# Designing a minibinder against a Bacteroidota UPF0102 protein

The target was the UPF0102 protein SAMN05216518_1239 from Bacteroidota, or possibly one domain of it. The site combined an exposed strand, its flanking loops and a neighbouring helix. All structures and outcomes described here came from computational prediction and assessment of the interface, not from measurement.

Target sequence: MAEHNRIGNEGEDAAVDYLVRLGYDILHRNWRFGHYELDIVAYDPDDKKVAVIEVKTRSTIDFGNPEDAVTEGKIRRIVSATDAYINEYDVDEDVRFDVMSVVKSSDSGWKICHIKDAFFPPLWE

Starting binder, 63 residues: MPSEDEYVLAKIRISIDDGKNEYEVQFPIKFILRGEVKKLAEKIYEFYKEKFGDNVEQEVEVN

Modelled complex:
Amino acid sequence: MAEHNRIGNEGEDAAVDYLVRLGYDILHRNWRFGHYELDIVAYDPDDKKVAVIEVKTRSTIDFGNPEDAVTEGKIRRIVSATDAYINEYDVDEDVRFDVMSVVKSSDSGWKICHIKDAFFPPLWE
Amino acid sequence: MPSEDEYVLAKIRISIDDGKNEYEVQFPIKFILRGEVKKLAEKIYEFYKEKFGDNVEQEVEVN
């Protein structure tokens, strides 16, 4: 595997491990339906919501602000993919959209930022 | 207090360093009664402290 792909894969694994430690039920990873993609779909039992989680992974950086930034175009794609997901699995639970940022901090450690309710579906377009 | 009945914006942030990983969890809360902010923050803090022990710090911003 290329080094760039290795860090991306390990970062997503670290995000899942964090969610599982917090008691989330992981419903799907890398869900694909046509051109739609969702990184992680998980059930948050404390909030009683399905969390659709966009994961941003990086090899280093100015990890400054986690609201950096799912673009408006990406938000629309995620919301559309989530509508497809809801219909495919007959999801009845309320849905929440989160962003996670994952940065490798050492050979075996990670720095993870998790923003709950990071964005909402646009009401108009 | 009259301000207790005011709706506010709040941001609660949990910081955890367990020696291997660093975690930051952000709760941007758009509508909460000012008088309810402390109760919510305490509930969140206790949840993470139960999961991560003494390595948990919390910050609360209200505006």

In the starting model, the binder's second strand paired with the target's strand through backbone hydrogen bonds, from binder E22, E24 and Q26 to target W110, I112, H114 and K116. The binder's helix rested against target R21, L22 and D46. A script chose the substitutions, making each set on the best design so far.

## Round 1

K30->F/Y48->V amounted to a large downgrade in predicted binding. In a binder loop, F30 kept the lysine's contact with target F120 and added target D117. In the binder's helix, Y48 had leaned on target L22, which the shorter valine no longer reached consistently. That loss may have outweighed the new contact, although the substitutions were not tested separately.

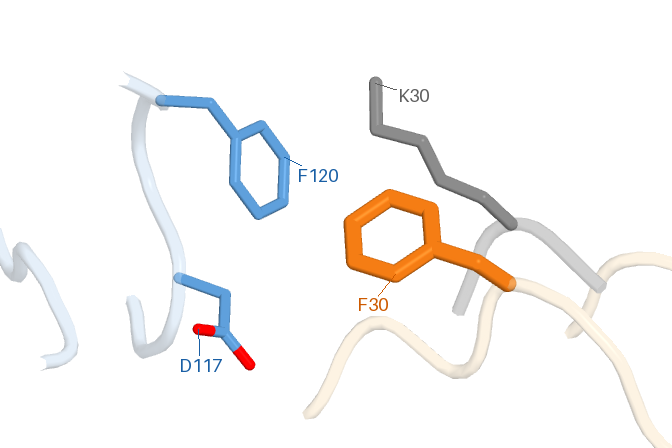
K30->F near target D117 and F120, with the old side chain in gray, the new one in orange and target residues in blue. Each close-up shows one of several predicted models, with close polar atoms joined by dashes; the discussion ignores those that don't recur across predictions.

## Round 2

As a result of K20->R/Y23->W/Y48->V, predicted affinity fell sharply. The variant could not be placed reliably on the target. Binder K20 had only grazed the target, but Y23, on the pairing strand, had rested against target Y18 and I112. Tryptophan may have been too bulky there, though the recurring Y48->V was also a suspect.

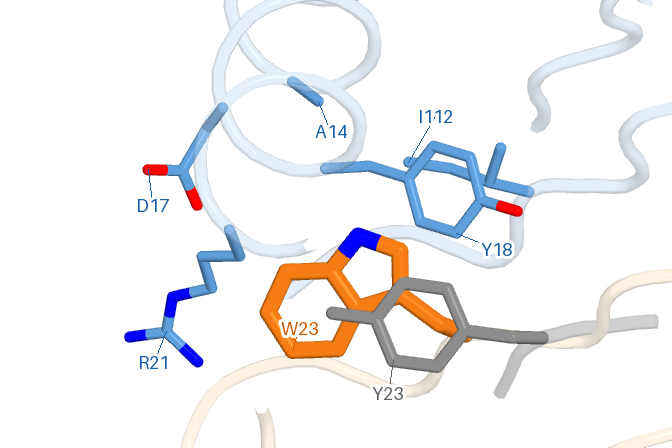
Y23->W among target A14, D17, Y18, R21 and I112.

## Round 3

The binder bearing Q26->E/P28->F was predicted to stick far worse than the best design so far. Its position on the target became uncertain. Both original residues had touched target I115, and Q26 had also bonded to the backbone of target H114 and K116. Adding a charge and replacing a rigid proline with a large ring may have unsettled this end of the pairing strand.

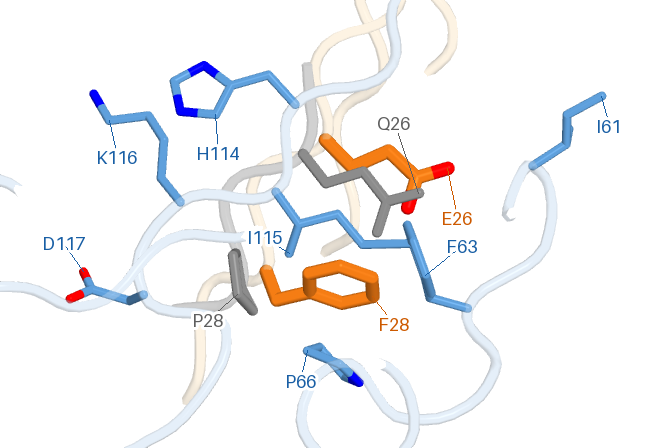
Q26->E/P28->F near target H114, I115, K116 and D117.

## Round 4

S15->F/K30->R strengthened predicted binding and was carried forward. Position 15, on the binder's first strand, had no lasting target contact before or after. R30 lay against target F120 as the lysine had, and binder Q26 gained contact with target C113. Arginine's flat, charged tip can stack on an aromatic ring, which might have helped, but neither substitution could be credited alone.

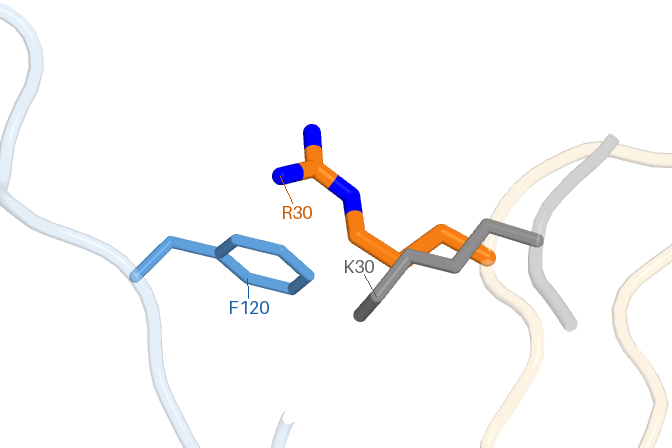
K30->R beside target F120.

## Round 5

Between K11->M/Y23->R/Q26->R and the best design so far, predicted binding heavily favored the latter. No dependable binding arrangement emerged. Binder K11 had made no regular target contact, whereas Y23 had covered target Y18 and I112, and Q26 had touched target C113 and I115. Long, charged arginines plausibly suited these largely nonpolar surfaces poorly.

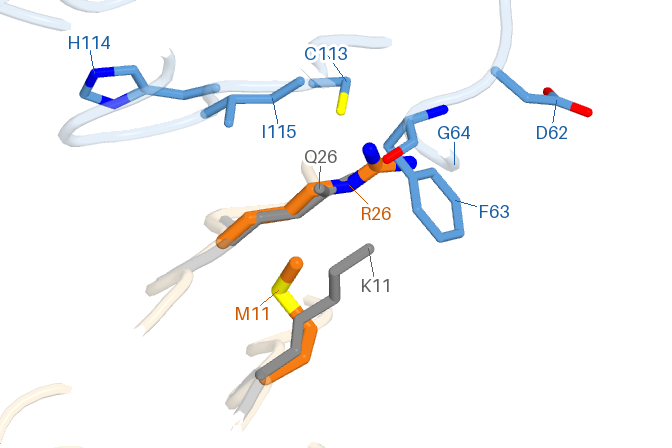
Q26->R/K11->M laid onto the earlier design's pose, near target F63, C113, H114 and I115.

## Round 6

K20->G/N21->T was a downgrade in predicted binding. In the loop before the pairing strand, binder K20 had touched target S108, and N21 had hydrogen-bonded to the backbone of target W110. G20 now formed a backbone bond to that tryptophan, while T21 rested against target W110 and I112 without asparagine's bond. The new contacts apparently did not compensate, perhaps because glycine also loosened the loop.

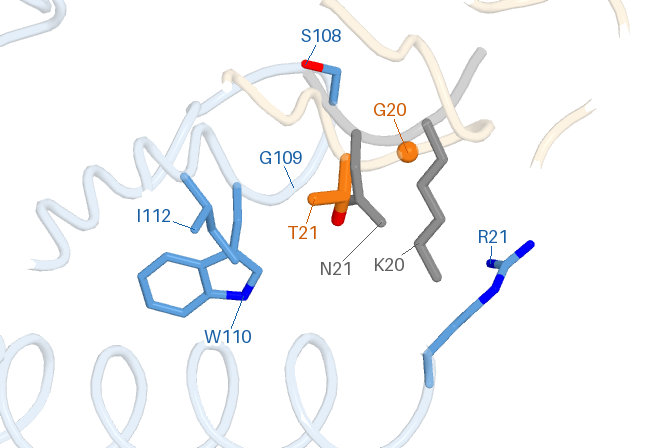
K20->G/N21->T near target S108, G109, W110 and I112.

## Round 7

With N21->Y/R30->G, predicted affinity dropped steeply. The model gave no trustworthy placement. The substitutions removed both the asparagine that bonded to target W110 and the arginine that lay against target F120, so they may have weakened both ends of the interface at once.

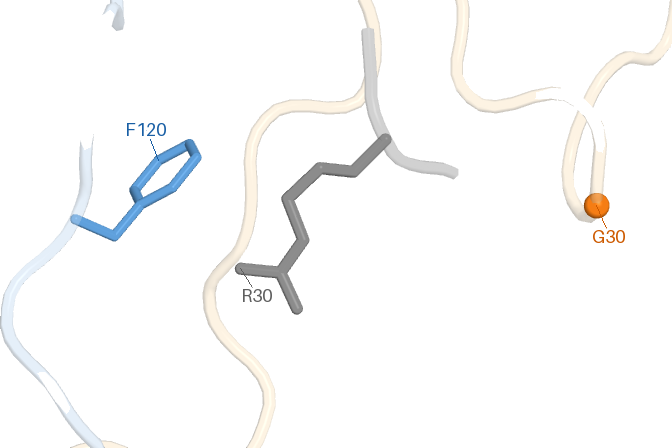
R30->G laid onto the earlier design's pose, beside target F120.

## Round 8

The binder bearing L9->P/E50->S was expected to stick better, and it became the best design so far. Neither binder position, 9 in a loop or 50 in the helix, consistently touched the target before or after. Proline can stiffen a loop, but the contacts did not explain the gain.

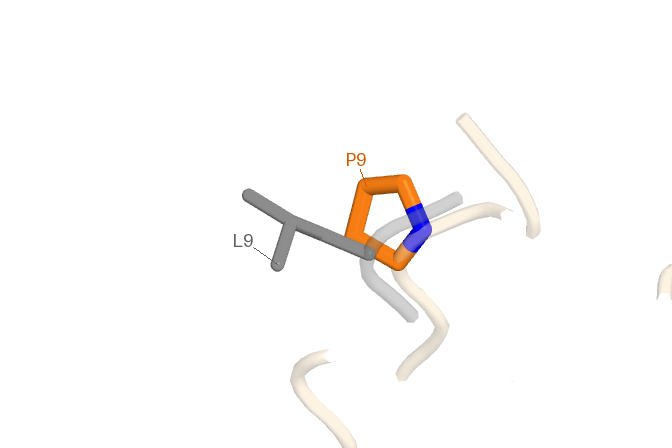
L9->P, with no target residue close enough to be drawn.

## Round 9

N21->L/Q26->W greatly weakened predicted binding. The complex could not be modelled with confidence. Leucine's side chain could not replace the hydrogen bond from binder N21 to target W110, and tryptophan may have crowded the space Q26 had occupied beside target C113 and I115.

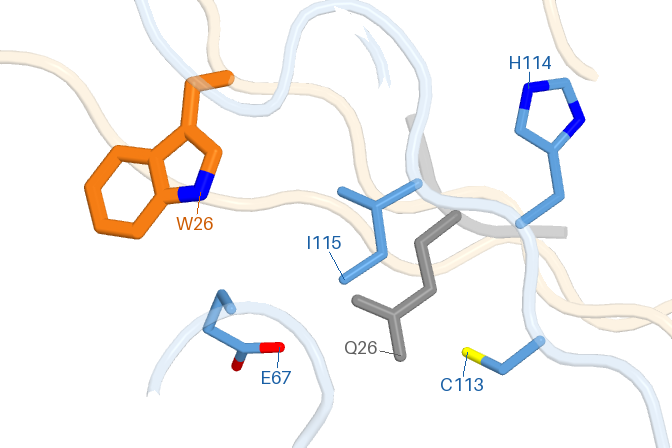
Q26->W laid onto the earlier design's pose, near target E67, C113, H114 and I115.

## Round 10

For E24->K/F52->Q versus the best design so far, the predicted advantage lay strongly with the existing design. Binder K24 kept the backbone bonds to target I112 and H114 and the contact with target C113, and also reached target F63. In the helix, F52 had pressed against target R21 and L22, which glutamine only brushed. Binder Y23 gained a hydrogen bond to target R21. Losing the ring's nonpolar surface seemed the likelier cost, though the charge reversal could have contributed.

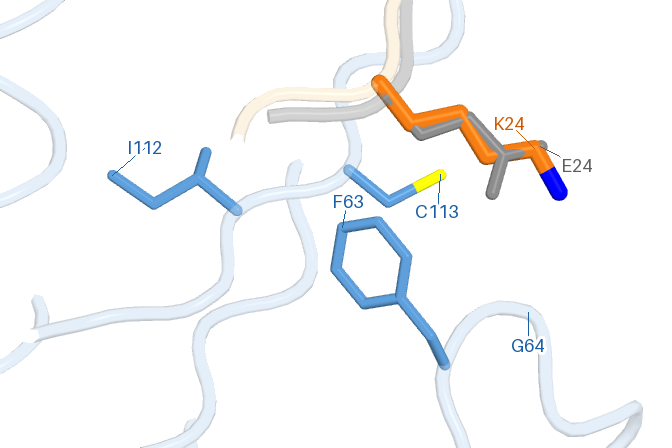
E24->K near target F63, G64, I112 and C113.

## Round 11

F27->H/I44->L/Q58->V was an upgrade in predicted binding, and all three substitutions were kept. Binder H27 lay against target K116 as phenylalanine had, while positions 44 in the helix and 58 in the third strand remained outside the interface. Binder N21 settled against target W110, P28 shifted from target I115 to K116, and K51 gained a backbone hydrogen bond with target R21. This suggested a subtle reseating of the binder, attributable to no single substitution.

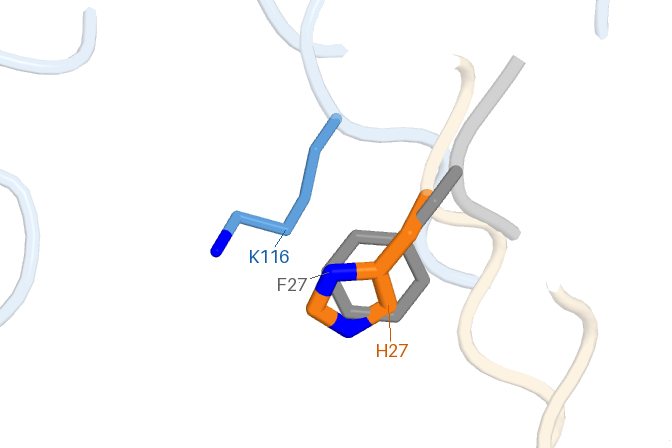
F27->H beside target K116.

## Round 12

After K38->E/K39->E, predicted affinity roughly held, and the pair was not adopted. Neither helix position engaged the target with either charge, which probably explained why the double reversal mattered so little.

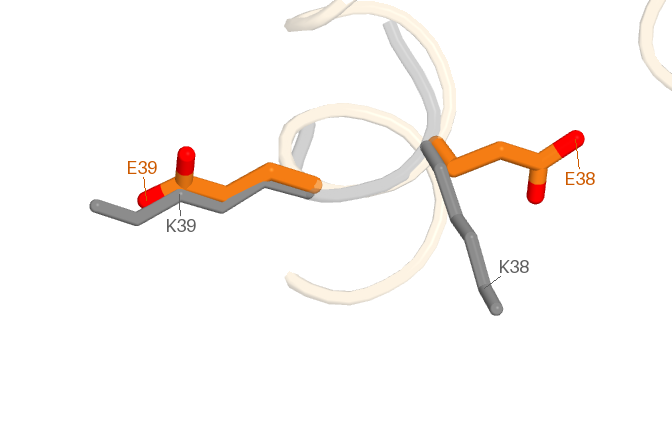
K38->E/K39->E, with no target residue close enough to be drawn.

## Round 13

The binder bearing K11->L/K39->E was predicted to stick about as well as the best design so far, which stayed in place. Binder positions 11 and 39 made no sustained target contact before or after, consistent with a tolerant surface outside the interface.

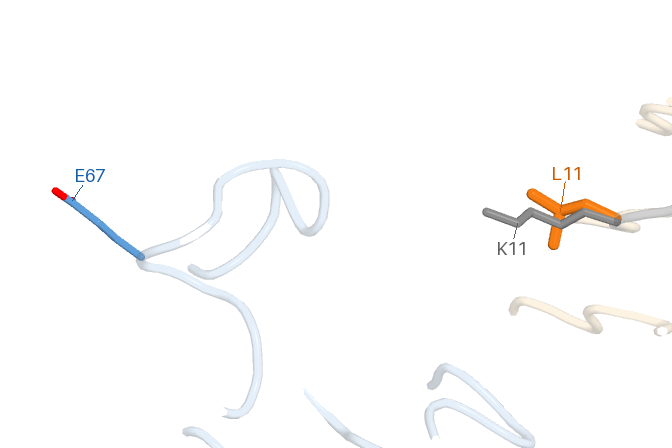
K11->L near target E67.

## Round 14

D18->Q/E22->W/P28->D weakened predicted binding. Binder D18's salt bridge with target R21 became a hydrogen bond from neutral glutamine. W22 preserved the backbone pairing and the contact with target K111, but D28 only skimmed target K116 and D117, where proline had rested. Binder K20 gained a backbone bond to target W110, while N21 no longer lay against it. The lost charge pair and looser fit at position 28 were both plausible costs.

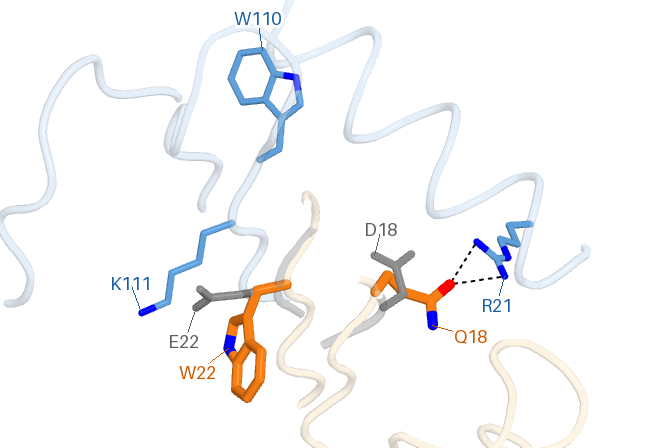
E22->W/D18->Q near target R21, W110 and K111.

## Round 15

Set against the best design so far, Y23->E/F47->H was at a large predicted disadvantage. It found no convincing position on the target. Binder Y23 had met target Y18 and I112, and F47, in the helix, had met target L22 and D46. More polar side chains probably covered the greasy parts of these patches less well.

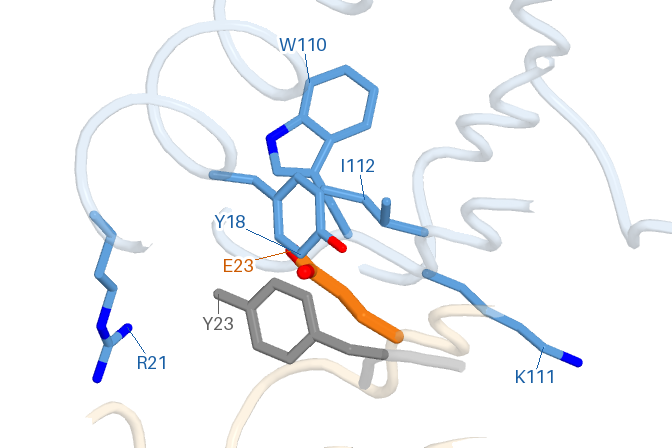
Y23->E laid onto the earlier design's pose, near target Y18, R21 and I112.

## Round 16

N21->W/K51->V represented a major downgrade in predicted binding. The docking was left unresolved. Tryptophan replaced the small asparagine fitted against target W110. Binder K51 had bonded with target R21 and lain along target L22, and valine, which is shorter and less suited to helices, may have disturbed that arrangement.

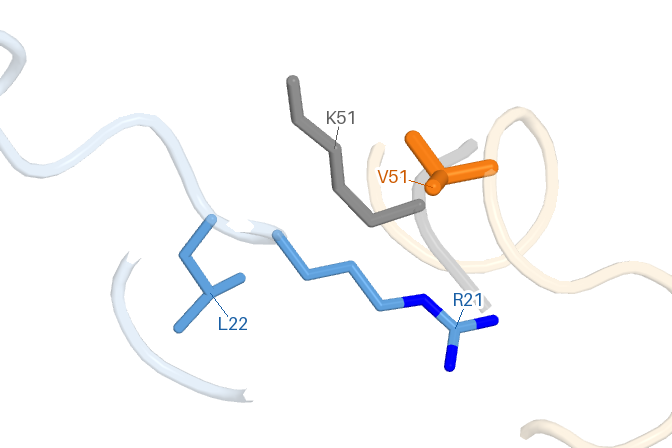
K51->V laid onto the earlier design's pose, beside target R21 and L22.

## Round 17

As a result of Y23->E/R30->Y, predicted affinity decreased greatly. Again no reliable complex formed in the model. The substitutions replaced the binder's ring against target Y18 and I112 and its arginine against target F120. Y23->E had now accompanied a large loss with two different partners, suggesting that glutamate was a poor substitute for the ring.

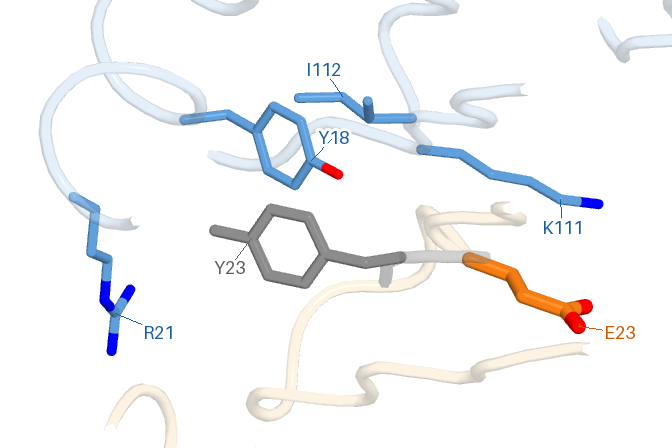
Y23->E laid onto the earlier design's pose, near target Y18, R21, K111 and I112.

## Round 18

The binder bearing R30->M/F47->L was expected to stick worse than the best design so far. M30 lost hold of target F120, and L47 of target L22 and D46, despite new hydrogen bonds from binder Y23 to target R21 and from binder K51 to the backbone of target L22. Nonpolar character alone seemed insufficient, and reach and shape probably mattered too.

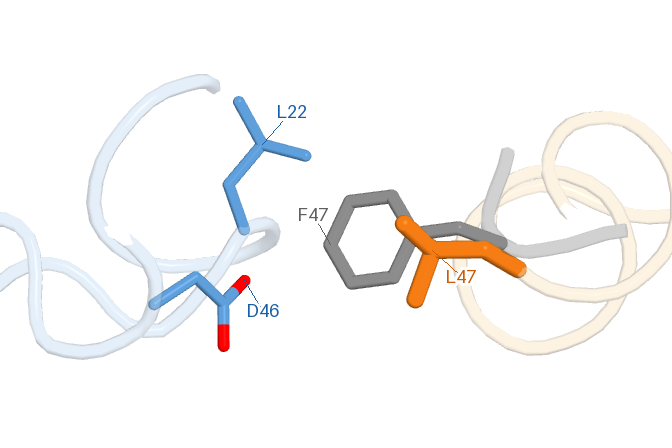
F47->L near target L22 and D46.

## Round 19

K20->I/N21->F weakened predicted binding considerably. Binder I20 only grazed target S108, where lysine had rested. F21 touched target A14 and W110 but lacked asparagine's hydrogen bond. Binder Q26 and P28 regained contact with target C113 and I115, respectively, while K51 lost its bond with target R21. As in round 6, added nonpolar contact apparently did not make up for the altered loop.

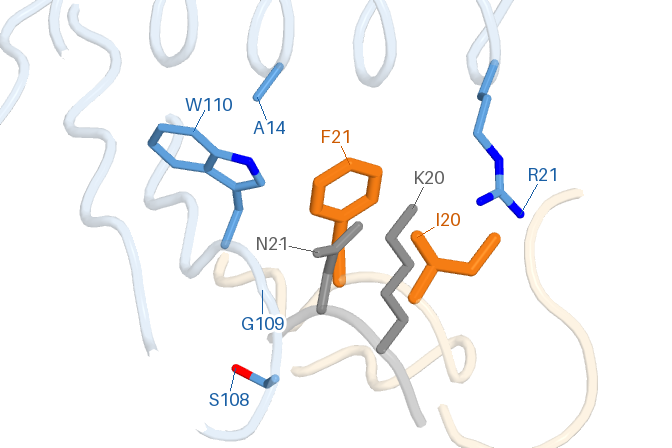
N21->F/K20->I near target A14, S108, G109 and W110.

## The best design and what the target favored

The best design overall came from round 11 and carried L9->P/S15->F/F27->H/K30->R/I44->L/E50->S/Q58->V. It was predicted to bind far better than the start, with a confidently modelled interface.

Final binder: MPSEDEYVPAKIRIFIDDGKNEYEVQHPIRFILRGEVKKLAEKLYEFYKSKFGDNVEVEVEVN

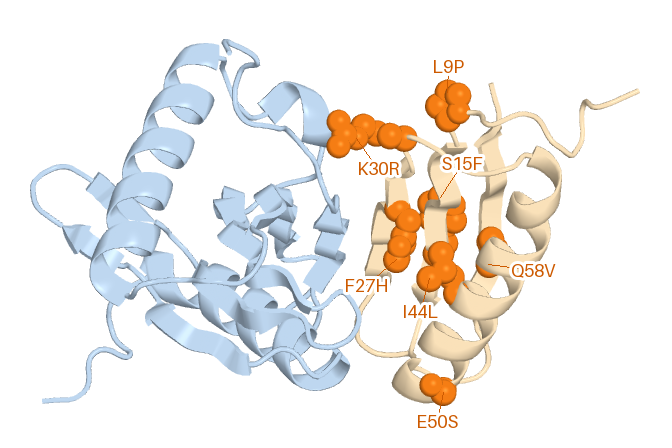
The whole final complex, with the target in pale blue, the binder in pale orange and side chains that differ from the start as orange spheres.

The predictions favored an intact strand pairing from binder E22, E24 and Q26 to target W110 through K116. Around it, they favored asparagine at binder position 21 for its bond to target W110, tyrosine at 23 against target Y18 and I112, and neutral glutamine at 26 beside target I115. Binder H27 and P28 against target K116, arginine at 30 against target F120, and acidic D18 opposite target R21 completed this side. In the binder's helix, they favored aromatic rings at 47, 48 and 52, together with the long K51 side chain, all gathered around target L22.

The substitutions to avoid, according to the predictions, were bulkier or charged residues at binder positions 23 and 26, replacements for N21 or P28, and smaller or more polar residues in place of the helix's rings. Binder positions 11, 38 and 39 appeared tolerant, and most retained substitutions lay outside the interface. Because every round combined substitutions, these preferences remained inferences, best supported where a position was varied repeatedly.